Fitting a nanobody to a mannose-6-phosphate receptor domain

A lone tryptophan, with a phenylalanine and a leucine for company, marks our site on an MRH domain of the human cation-independent mannose-6-phosphate receptor. The binder is a 118-residue nanobody. All structures and outcomes here are computed, not measured, and real binding may differ.

Target: VDCQVTDLAGNEYDLTGLSTVRKPWTAVDTSVDGRKRTFYLSVCNPLPYIPGCQGSAVGSCLVSEGNSWNLGVVQMSPQAAANGSLSIMYVNGDKCGNQRFSTRITFECAQISGSPAFQLQDGCEYVFIWRTVEACPV

Starting nanobody: ELQLVESGGGLVQAGGSLTVSCAASGFDLINYNVHWSRQAPGKERELVATIDVIGLIGYADTVKGRFTISRDNAKNTLYLQMNSLKPEDTAMYYCAREGRITGGEFYWGQGTQVTVSG

Predicted structure:
């Protein structure tokens, strides 16, 4: 999908630098009961092959306890809020209760070469914060 | 409006069994990570048992083999079956849902008291 976005104020953003990396981005978290969770995340392009995260256009994948789940596919371009923050939504993941898994990545402009950090799990939605220079206006 | 209401606590003899329940409203339990925790007087709240949305169940070492967490999706109710109860299991038992809420990442019920004598 397109990796450029323009907000309502006319500021332009380009996340392409995060989408062309050779390896998938990763984030790690420890669940409330002590289990390690490893997340693989893409930006604008699907993830490379990861066992268990099969399917068309996977954008987000969870690996935990030897198992993997699709947490949403690449279907939508990044969106910009009026305040200049950027977000990516990956939806239509594996079945989760009576819904499907989804992923939200919120980007913040920062003068660092940052990486995604797990923020929280809100039911079937996994939320990440990503402070990075690529999220600043071009 | 989110609500978690625990019930079923009471006094039980050591070696006995008790089931506590947590009725949820305002959301579907099947879509959330949920757990039981407990707090004894003068102690910190501790995790007892969990069910997550991917179907994994966890137990604290102190209750493994004695306690069973389950849920009934039709009744939207979480259960904790407690067997072989010991005096050290005496505590206020709370159910919780993980997820963003005002003021935190967990929504807690009011608790139900379990007292094990003898």
């Amino acid at each position: 999908v397109d990796c450029q976005v323009t907000d309502l104020a006319g500021n332009e953003y380009d996340l392409t630098g995060l989408s062309t990396v050779r390896k998938p981005w990763t984030a790690v978290d420890t669940s409330v009961d002590g289990r390690k969770r490893t997340f693989y995340l893409s930006v604008c392009n699907p993830l490379p092959y990861i066992p268990g995260c099969q399917g068309s256009a996977v954008g987000s994948c969870l690996v935990s306890e030897g198992n993997s789940w699709n947490l949403g596919v690449v279907q939508m371009s990044p969106q910009a809020a009026a305040n200049g923050s950027l977000s990516i939504m990956y939806v239509n993941g594996d079945k989760c209760g009576n819904q499907r898994f989804s992923t939200r990545i919120t980007f913040e402009c920062a003068q660092i070469s940052g990486s995604p950090a797990f923020q929280l799990q809100d039911g079937c939605e996994y939320v990440f914060i990503w402070r990075t220079v690529e999220a600043c206006p071009v | 409006e989110l609500q978690l209401v625990e019930s079923g606590g009471g006094l039980v003899q050591a070696g006995g069994s008790l089931t506590v329940s947590c009725a949820a409203s305002g959301f579907d339990l099947i879509n959330y990570n949920v757990h039981w925790s407990r707090q004894a007087p003068g102690k910190e709240r501790e995790l007892v048992a969990t069910i997550d949305v991917i179907g994994l169940i966890g137990y604290a070492d102190t209750v493994k083999g004695r306690f069973t967490i389950s849920r009934d999706n039709a009744k939207n109710t979480l259960y904790l079956q407690m067997n072989s109860l010991k005096p050290e299991d005496t505590a206020m038992y709370y159910c919780a849902r993980e997820g963003r809420i005002t003021g935190g990442e967990f929504y807690w019920g009011q608790g139900t008291q379990v007292t094990v004598s003898g």

Numbering runs sequentially along each chain, with no antibody scheme. Of the nanobody's binding loops, CDR1 starts out near target Asn98 and Gln121, CDR2 reaches target Trp69, Phe101, Asp33 and Arg35, and CDR3 meets target Val32 and Leu120. Each variant is built on, and compared with, the best design so far: the baseline.

Problem: Does T50Y strengthen or weaken the complex?

Solution: Neither, by prediction, so the baseline stays. In CDR2, Thr50 hydrogen-bonds to target Asp33. The longer tyrosine keeps that bond, adds one to target Arg35 and lies against both residues. The extra contacts bring no clear benefit.

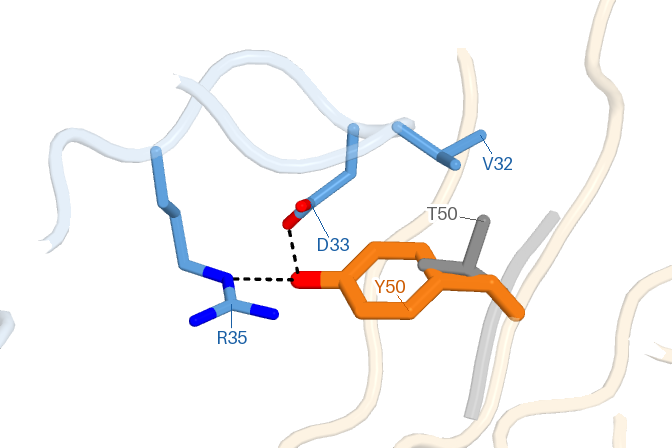
T50Y near target Val32, Asp33 and Arg35, with the old side chain gray, the new one orange and target residues blue. Only one of the repeated predictions is pictured each time, with dashes for its possible hydrogen bonds; the text counts only contacts that most of the models share.

Problem: Consider G58Y. Does it raise, lower or preserve binding?

Solution: It raises predicted binding and becomes the baseline. With no side chain, Gly58 in CDR2 only grazes target Asp33. Tyrosine rests against that residue, probably filling space that glycine leaves empty.

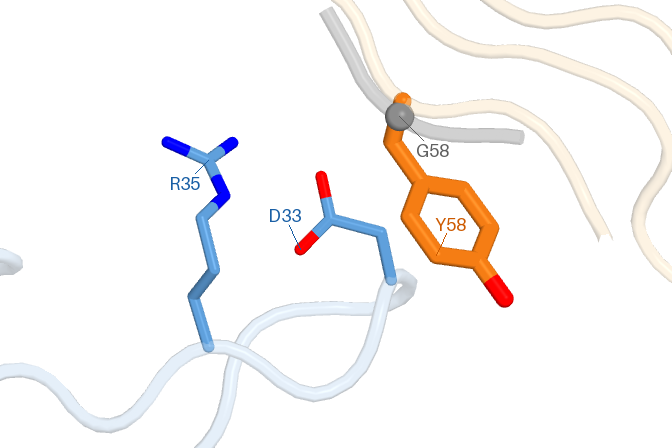
G58Y beside target Asp33 and Arg35.

Problem: Were the binder to carry V53A/G55R/I101L, how would it fare?

Solution: Likely far worse than the baseline, which stands. Val53 in CDR2 sits against target Cys96 and Phe101, while Gly55 in CDR2 and Ile101 in CDR3 have no steady partner. The variant cannot be placed reliably on the target, so there are no new contacts to show which swap is responsible.

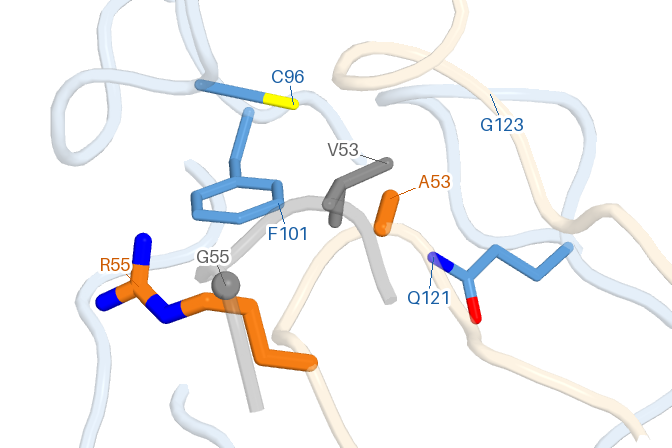
V53A and G55R with target Cys96, Phe101, Gln121 and Gly123.

Problem: Does D52E/E105Y tend to improve or spoil binding?

Solution: It is predicted to improve it, and both swaps join the baseline. In CDR3, Tyr105 keeps glutamate's contact with target Leu120 and also reaches target Gln121, hydrogen-bonding to its backbone. In CDR2, Asp52's salt bridge to target Arg35 gives way to a Glu52 near the like charge of target Asp33. The tyrosine looks more helpful, but neither swap is tested alone.

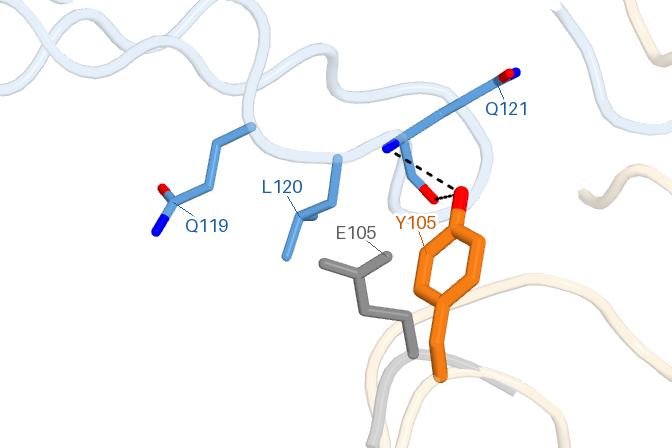
E105Y near target Gln119, Leu120 and Gln121.

Problem: Would the nanobody bind better or worse after I54V/L56Q?

Solution: Neither; predicted binding is similar, and these CDR2 swaps are left behind. Val54 retains isoleucine's contacts with target Trp69 and Phe101 but loses target Leu62. Gln56 stays against target Arg35 and adds a hydrogen bond to it, while giving up leucine's contact with target Glu65.

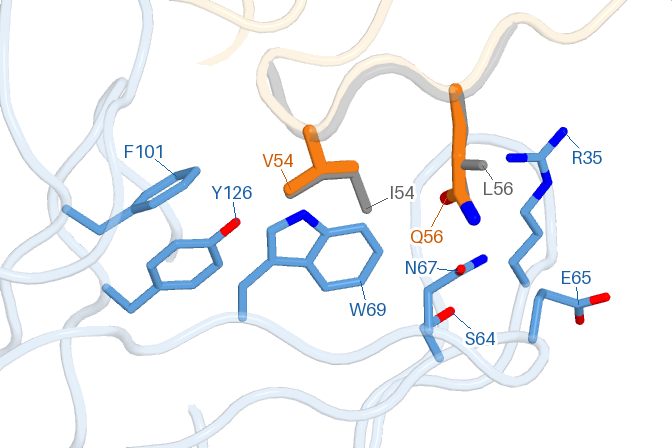
I54V/L56Q among target Arg35, Glu65, Trp69 and Phe101.

Problem: Is the I30V/T50N/V53T variant worth pursuing?

Solution: Yes, it is expected to bind better and becomes the baseline. Val30 in CDR1 meets target Gly97, as isoleucine does. In CDR2, Asn50 restores the hydrogen bond to target Asp33 that Thr50 has lacked since D52E/E105Y. Thr53, shaped much like valine, still fits against target Cys96 and Phe101 and adds a hydrogen bond to target Gln121. Either bond could contribute to the gain.

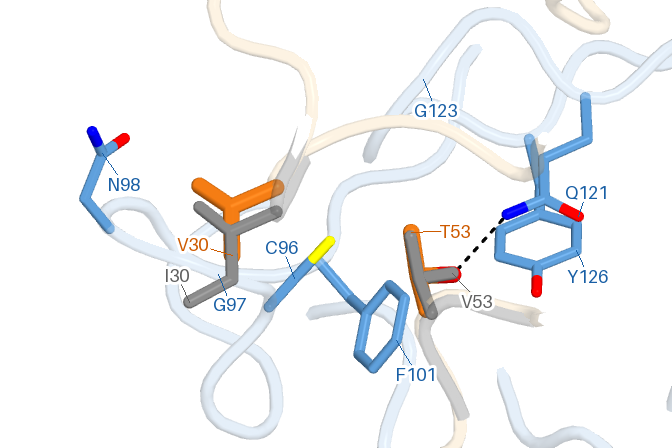
V53T and I30V with target Cys96, Gly97, Phe101 and Gln121.

Problem: Does N50T/G103T/Y105E strengthen or weaken the complex?

Solution: It weakens the modelled complex and is dropped. Returning binder position 50 to threonine loses the hydrogen bond to target Asp33. In CDR3, position 103 has no steady contact either way, and Glu105 touches target Leu120 as tyrosine does. The lost bond may matter, as may putting a charge back beside a leucine.

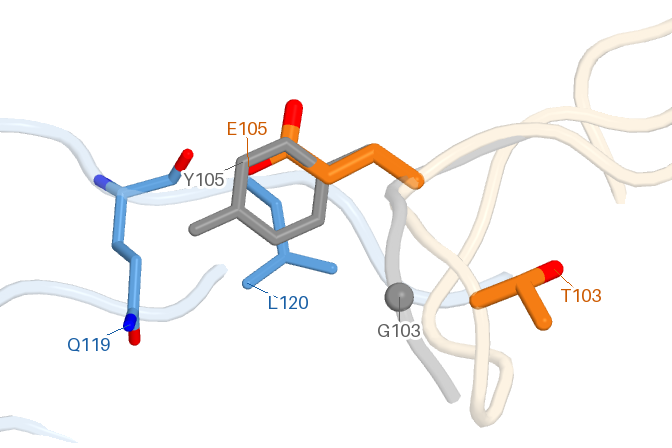
Y105E and G103T with target Gln119 and Leu120.

Problem: Consider N31Y/Y105I. Does it raise, lower or preserve binding?

Solution: It lowers predicted binding sharply, so the baseline holds. Asn31 in CDR1 hydrogen-bonds to the side chain and backbone of target Asn98, and its own backbone pairs with that of target Cys124. Tyrosine covers this area without those bonds, and binder Asp28 lets go of target Asn98 too. In CDR3, Ile105 loses target Leu120, so both swaps are suspects.

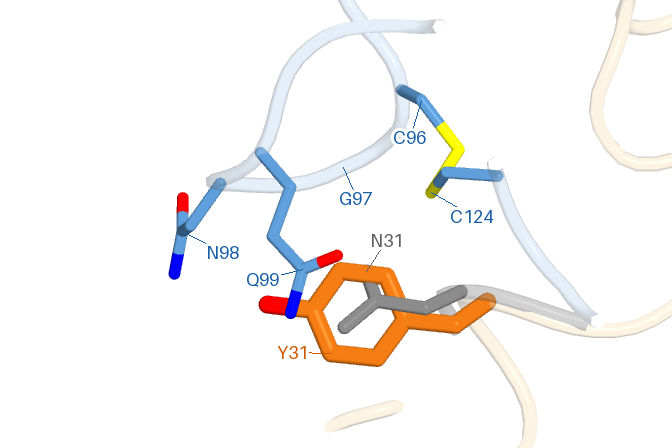
N31Y beside target Cys96, Gly97, Asn98, Gln99 and Cys124.

Problem: Were the binder to carry I54M, how would it compare?

Solution: Likely on par with the baseline, which keeps isoleucine. Methionine in this CDR2 position still meets target Trp69 and Phe101, though not target Leu62. The aromatic patch seems to accept more than one hydrophobic shape.

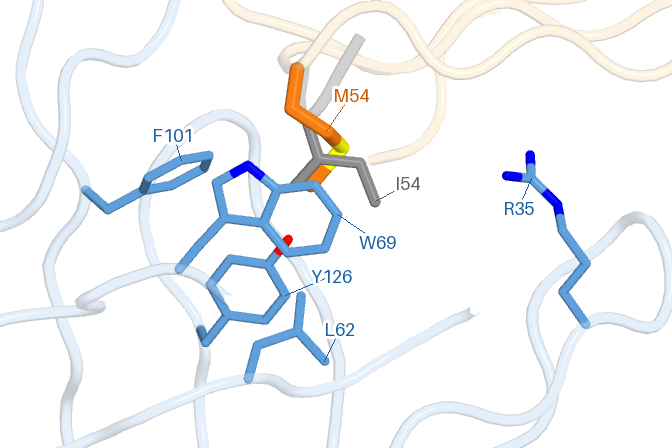
I54M near target Leu62, Trp69 and Phe101.

Problem: Does N50T/R100T/F106L tend to improve or spoil binding?

Solution: It is predicted to spoil it badly and is set aside. In CDR3, Arg100 hydrogen-bonds to target Gln119, lies along target Leu120 and bonds through its backbone to target Asp122; the short threonine merely brushes the last. Leu106 loses phenylalanine's contact with target Val32, and Thr50 in CDR2 again misses the bond to target Asp33. These losses cannot be weighed separately.

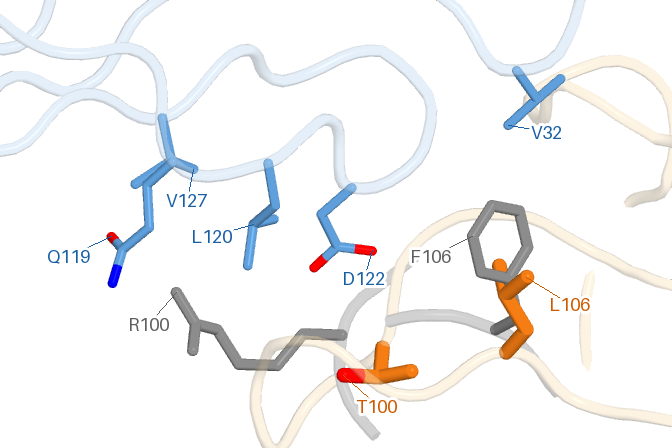
R100T and F106L with target Val32, Gln119, Leu120 and Asp122.

Problem: Would the nanobody bind better or worse after N31P/H35Y/R100M?

Solution: Far worse, by prediction, and the baseline is unchanged. The swaps replace the hydrogen-bonding Asn31 in CDR1 and Arg100 in CDR3, plus CDR1's His35, which skims target Val32. No trustworthy arrangement of the complex emerges. Proline and methionine plausibly fail to replace the polar bonds, but that is inference.

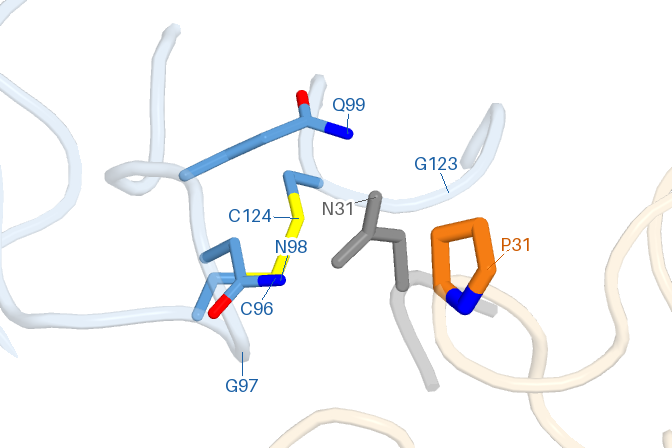
N31P near target Asn98, Gln99 and Cys124.

Problem: Is I54V alone worth pursuing?

Solution: Not for binding, which is expected to stay about the same, so Ile54 remains in CDR2. Valine again keeps target Trp69 and Phe101, this time with a hydrogen bond from its backbone to the tryptophan. The lost contact with target Leu62 appears dispensable.

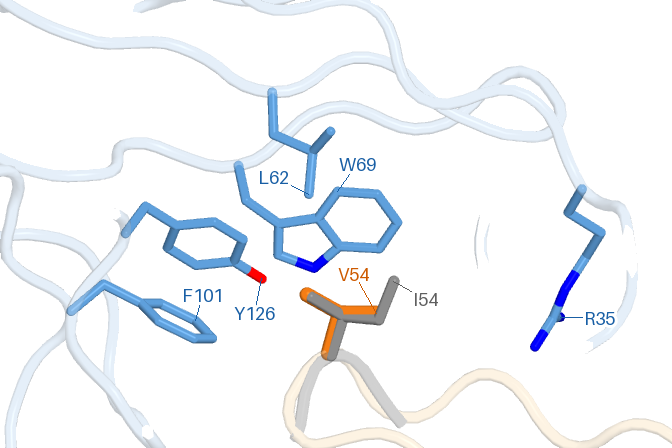
I54V beside target Leu62, Trp69 and Phe101.

Problem: Does Y32G/G99Y/F106I strengthen or weaken the complex?

Solution: It greatly weakens the modelled complex and is discarded. Removing Tyr32's ring from CDR1 ends its contacts with target Asp122 and Gly123, and nearby binder residues lose bonds to target Asn98, suggesting that the ring steadies the loop. In CDR3, Tyr99 makes only glancing contact, like glycine, and Ile106 scarcely reaches phenylalanine's partner, target Val32. Any of the swaps could contribute.

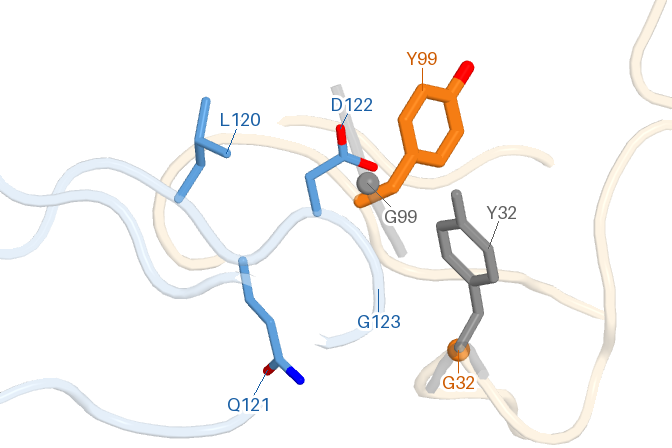
G99Y and Y32G with target Leu120, Gln121, Asp122 and Gly123.

Problem: Consider H35W/T53Q/G99N. Does it raise, lower or preserve binding?

Solution: It lowers predicted binding greatly, and the baseline stays. Trp35 in CDR1 meets target Val32 more fully than histidine. Gln53 in CDR2 keeps threonine's partners and adds a hydrogen bond to the backbone of target Gly123, while position 99 in CDR3 remains marginal. These contacts do not explain the drop. The added bulk may shift the fit, since binder Asn31 loses its backbone bond to target Cys124 and binder Arg100 leaves target Leu120.

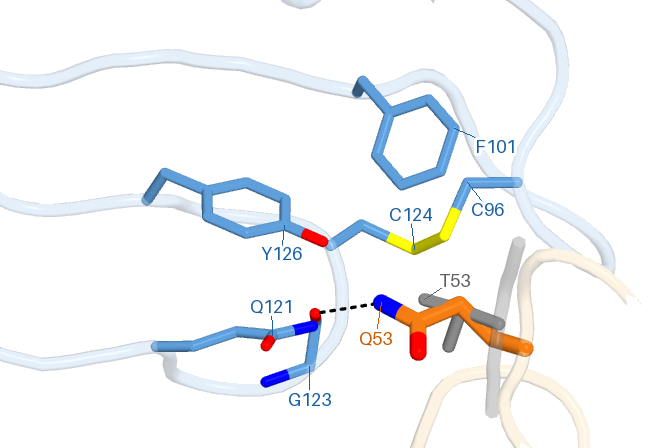
T53Q among target Cys96, Phe101, Gln121 and Gly123.

Problem: Were the binder to carry L56D/F106Y, how would it fare?

Solution: Likely worse than the baseline, so neither swap is kept. Leu56 in CDR2 rests against target Arg35. Aspartate adds a salt bridge there but sits near the negative target Glu65, and binder Glu52 loses the bridge to target Arg35 that it makes in the current baseline. Tyr106 in CDR3 touches target Val32, like phenylalanine. Crowded negative charges are a plausible cause, though unproven.

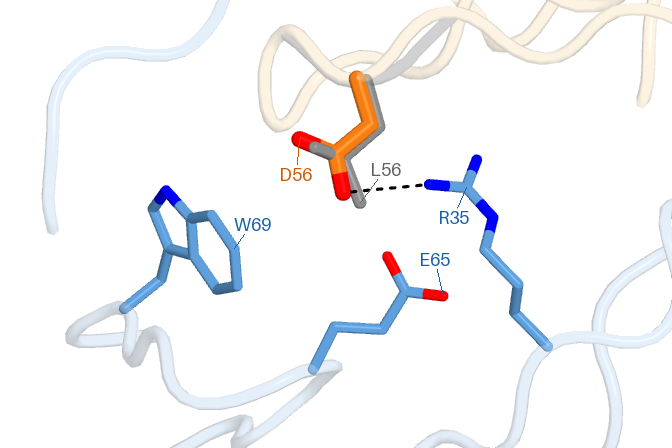
L56D near target Arg35, Glu65 and Trp69.

The best design overall carries I30V/T50N/D52E/V53T/G58Y/E105Y. It is predicted to bind far better than the start, with a confidently modelled interface.

Final nanobody: ELQLVESGGGLVQAGGSLTVSCAASGFDLVNYNVHWSRQAPGKERELVANIETIGLIYYADTVKGRFTISRDNAKNTLYLQMNSLKPEDTAMYYCAREGRITGGYFYWGQGTQVTVSG

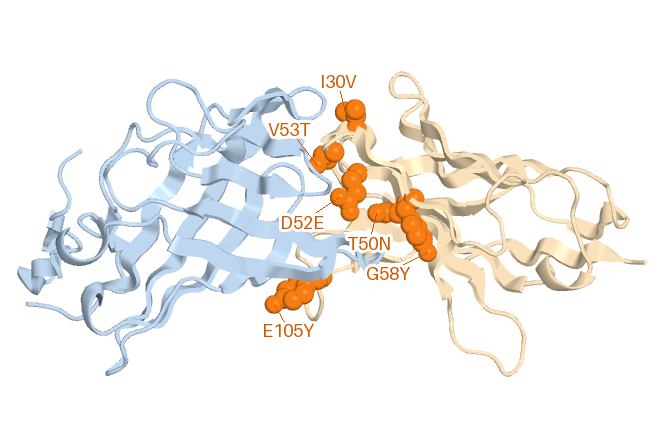
The final complex, with the target pale blue, the binder pale orange and side chains that differ from the start as orange spheres.

So what does this target want? In CDR1, the predictions favor hydrogen-bonding Asp28 and Asn31 facing target Asn98, with aromatic Tyr32 beside target Asp122 and Gly123. In CDR3, they favor the long, polar Arg100 and aromatic Tyr105 at target Leu120, and Phe106 against target Val32. Most of this evidence comes from combined swaps.

In CDR2, they favor Tyr58 against target Asp33, the only gain traced to a single swap, along with compact polar Asn50 and Thr53 for target Asp33 and Gln121. Binder position 54 suits a hydrophobic side chain at target Trp69 and Phe101, with isoleucine, valine and methionine doing similarly well.

The predictions argue against stripping hydrogen bonds from binder positions 31 and 100, removing the rings at 32 and 106, enlarging 35, 53 and 99 together, or placing an acid near target Glu65. They favor additions that preserve the existing fit, since more contacts alone do not guarantee a better result.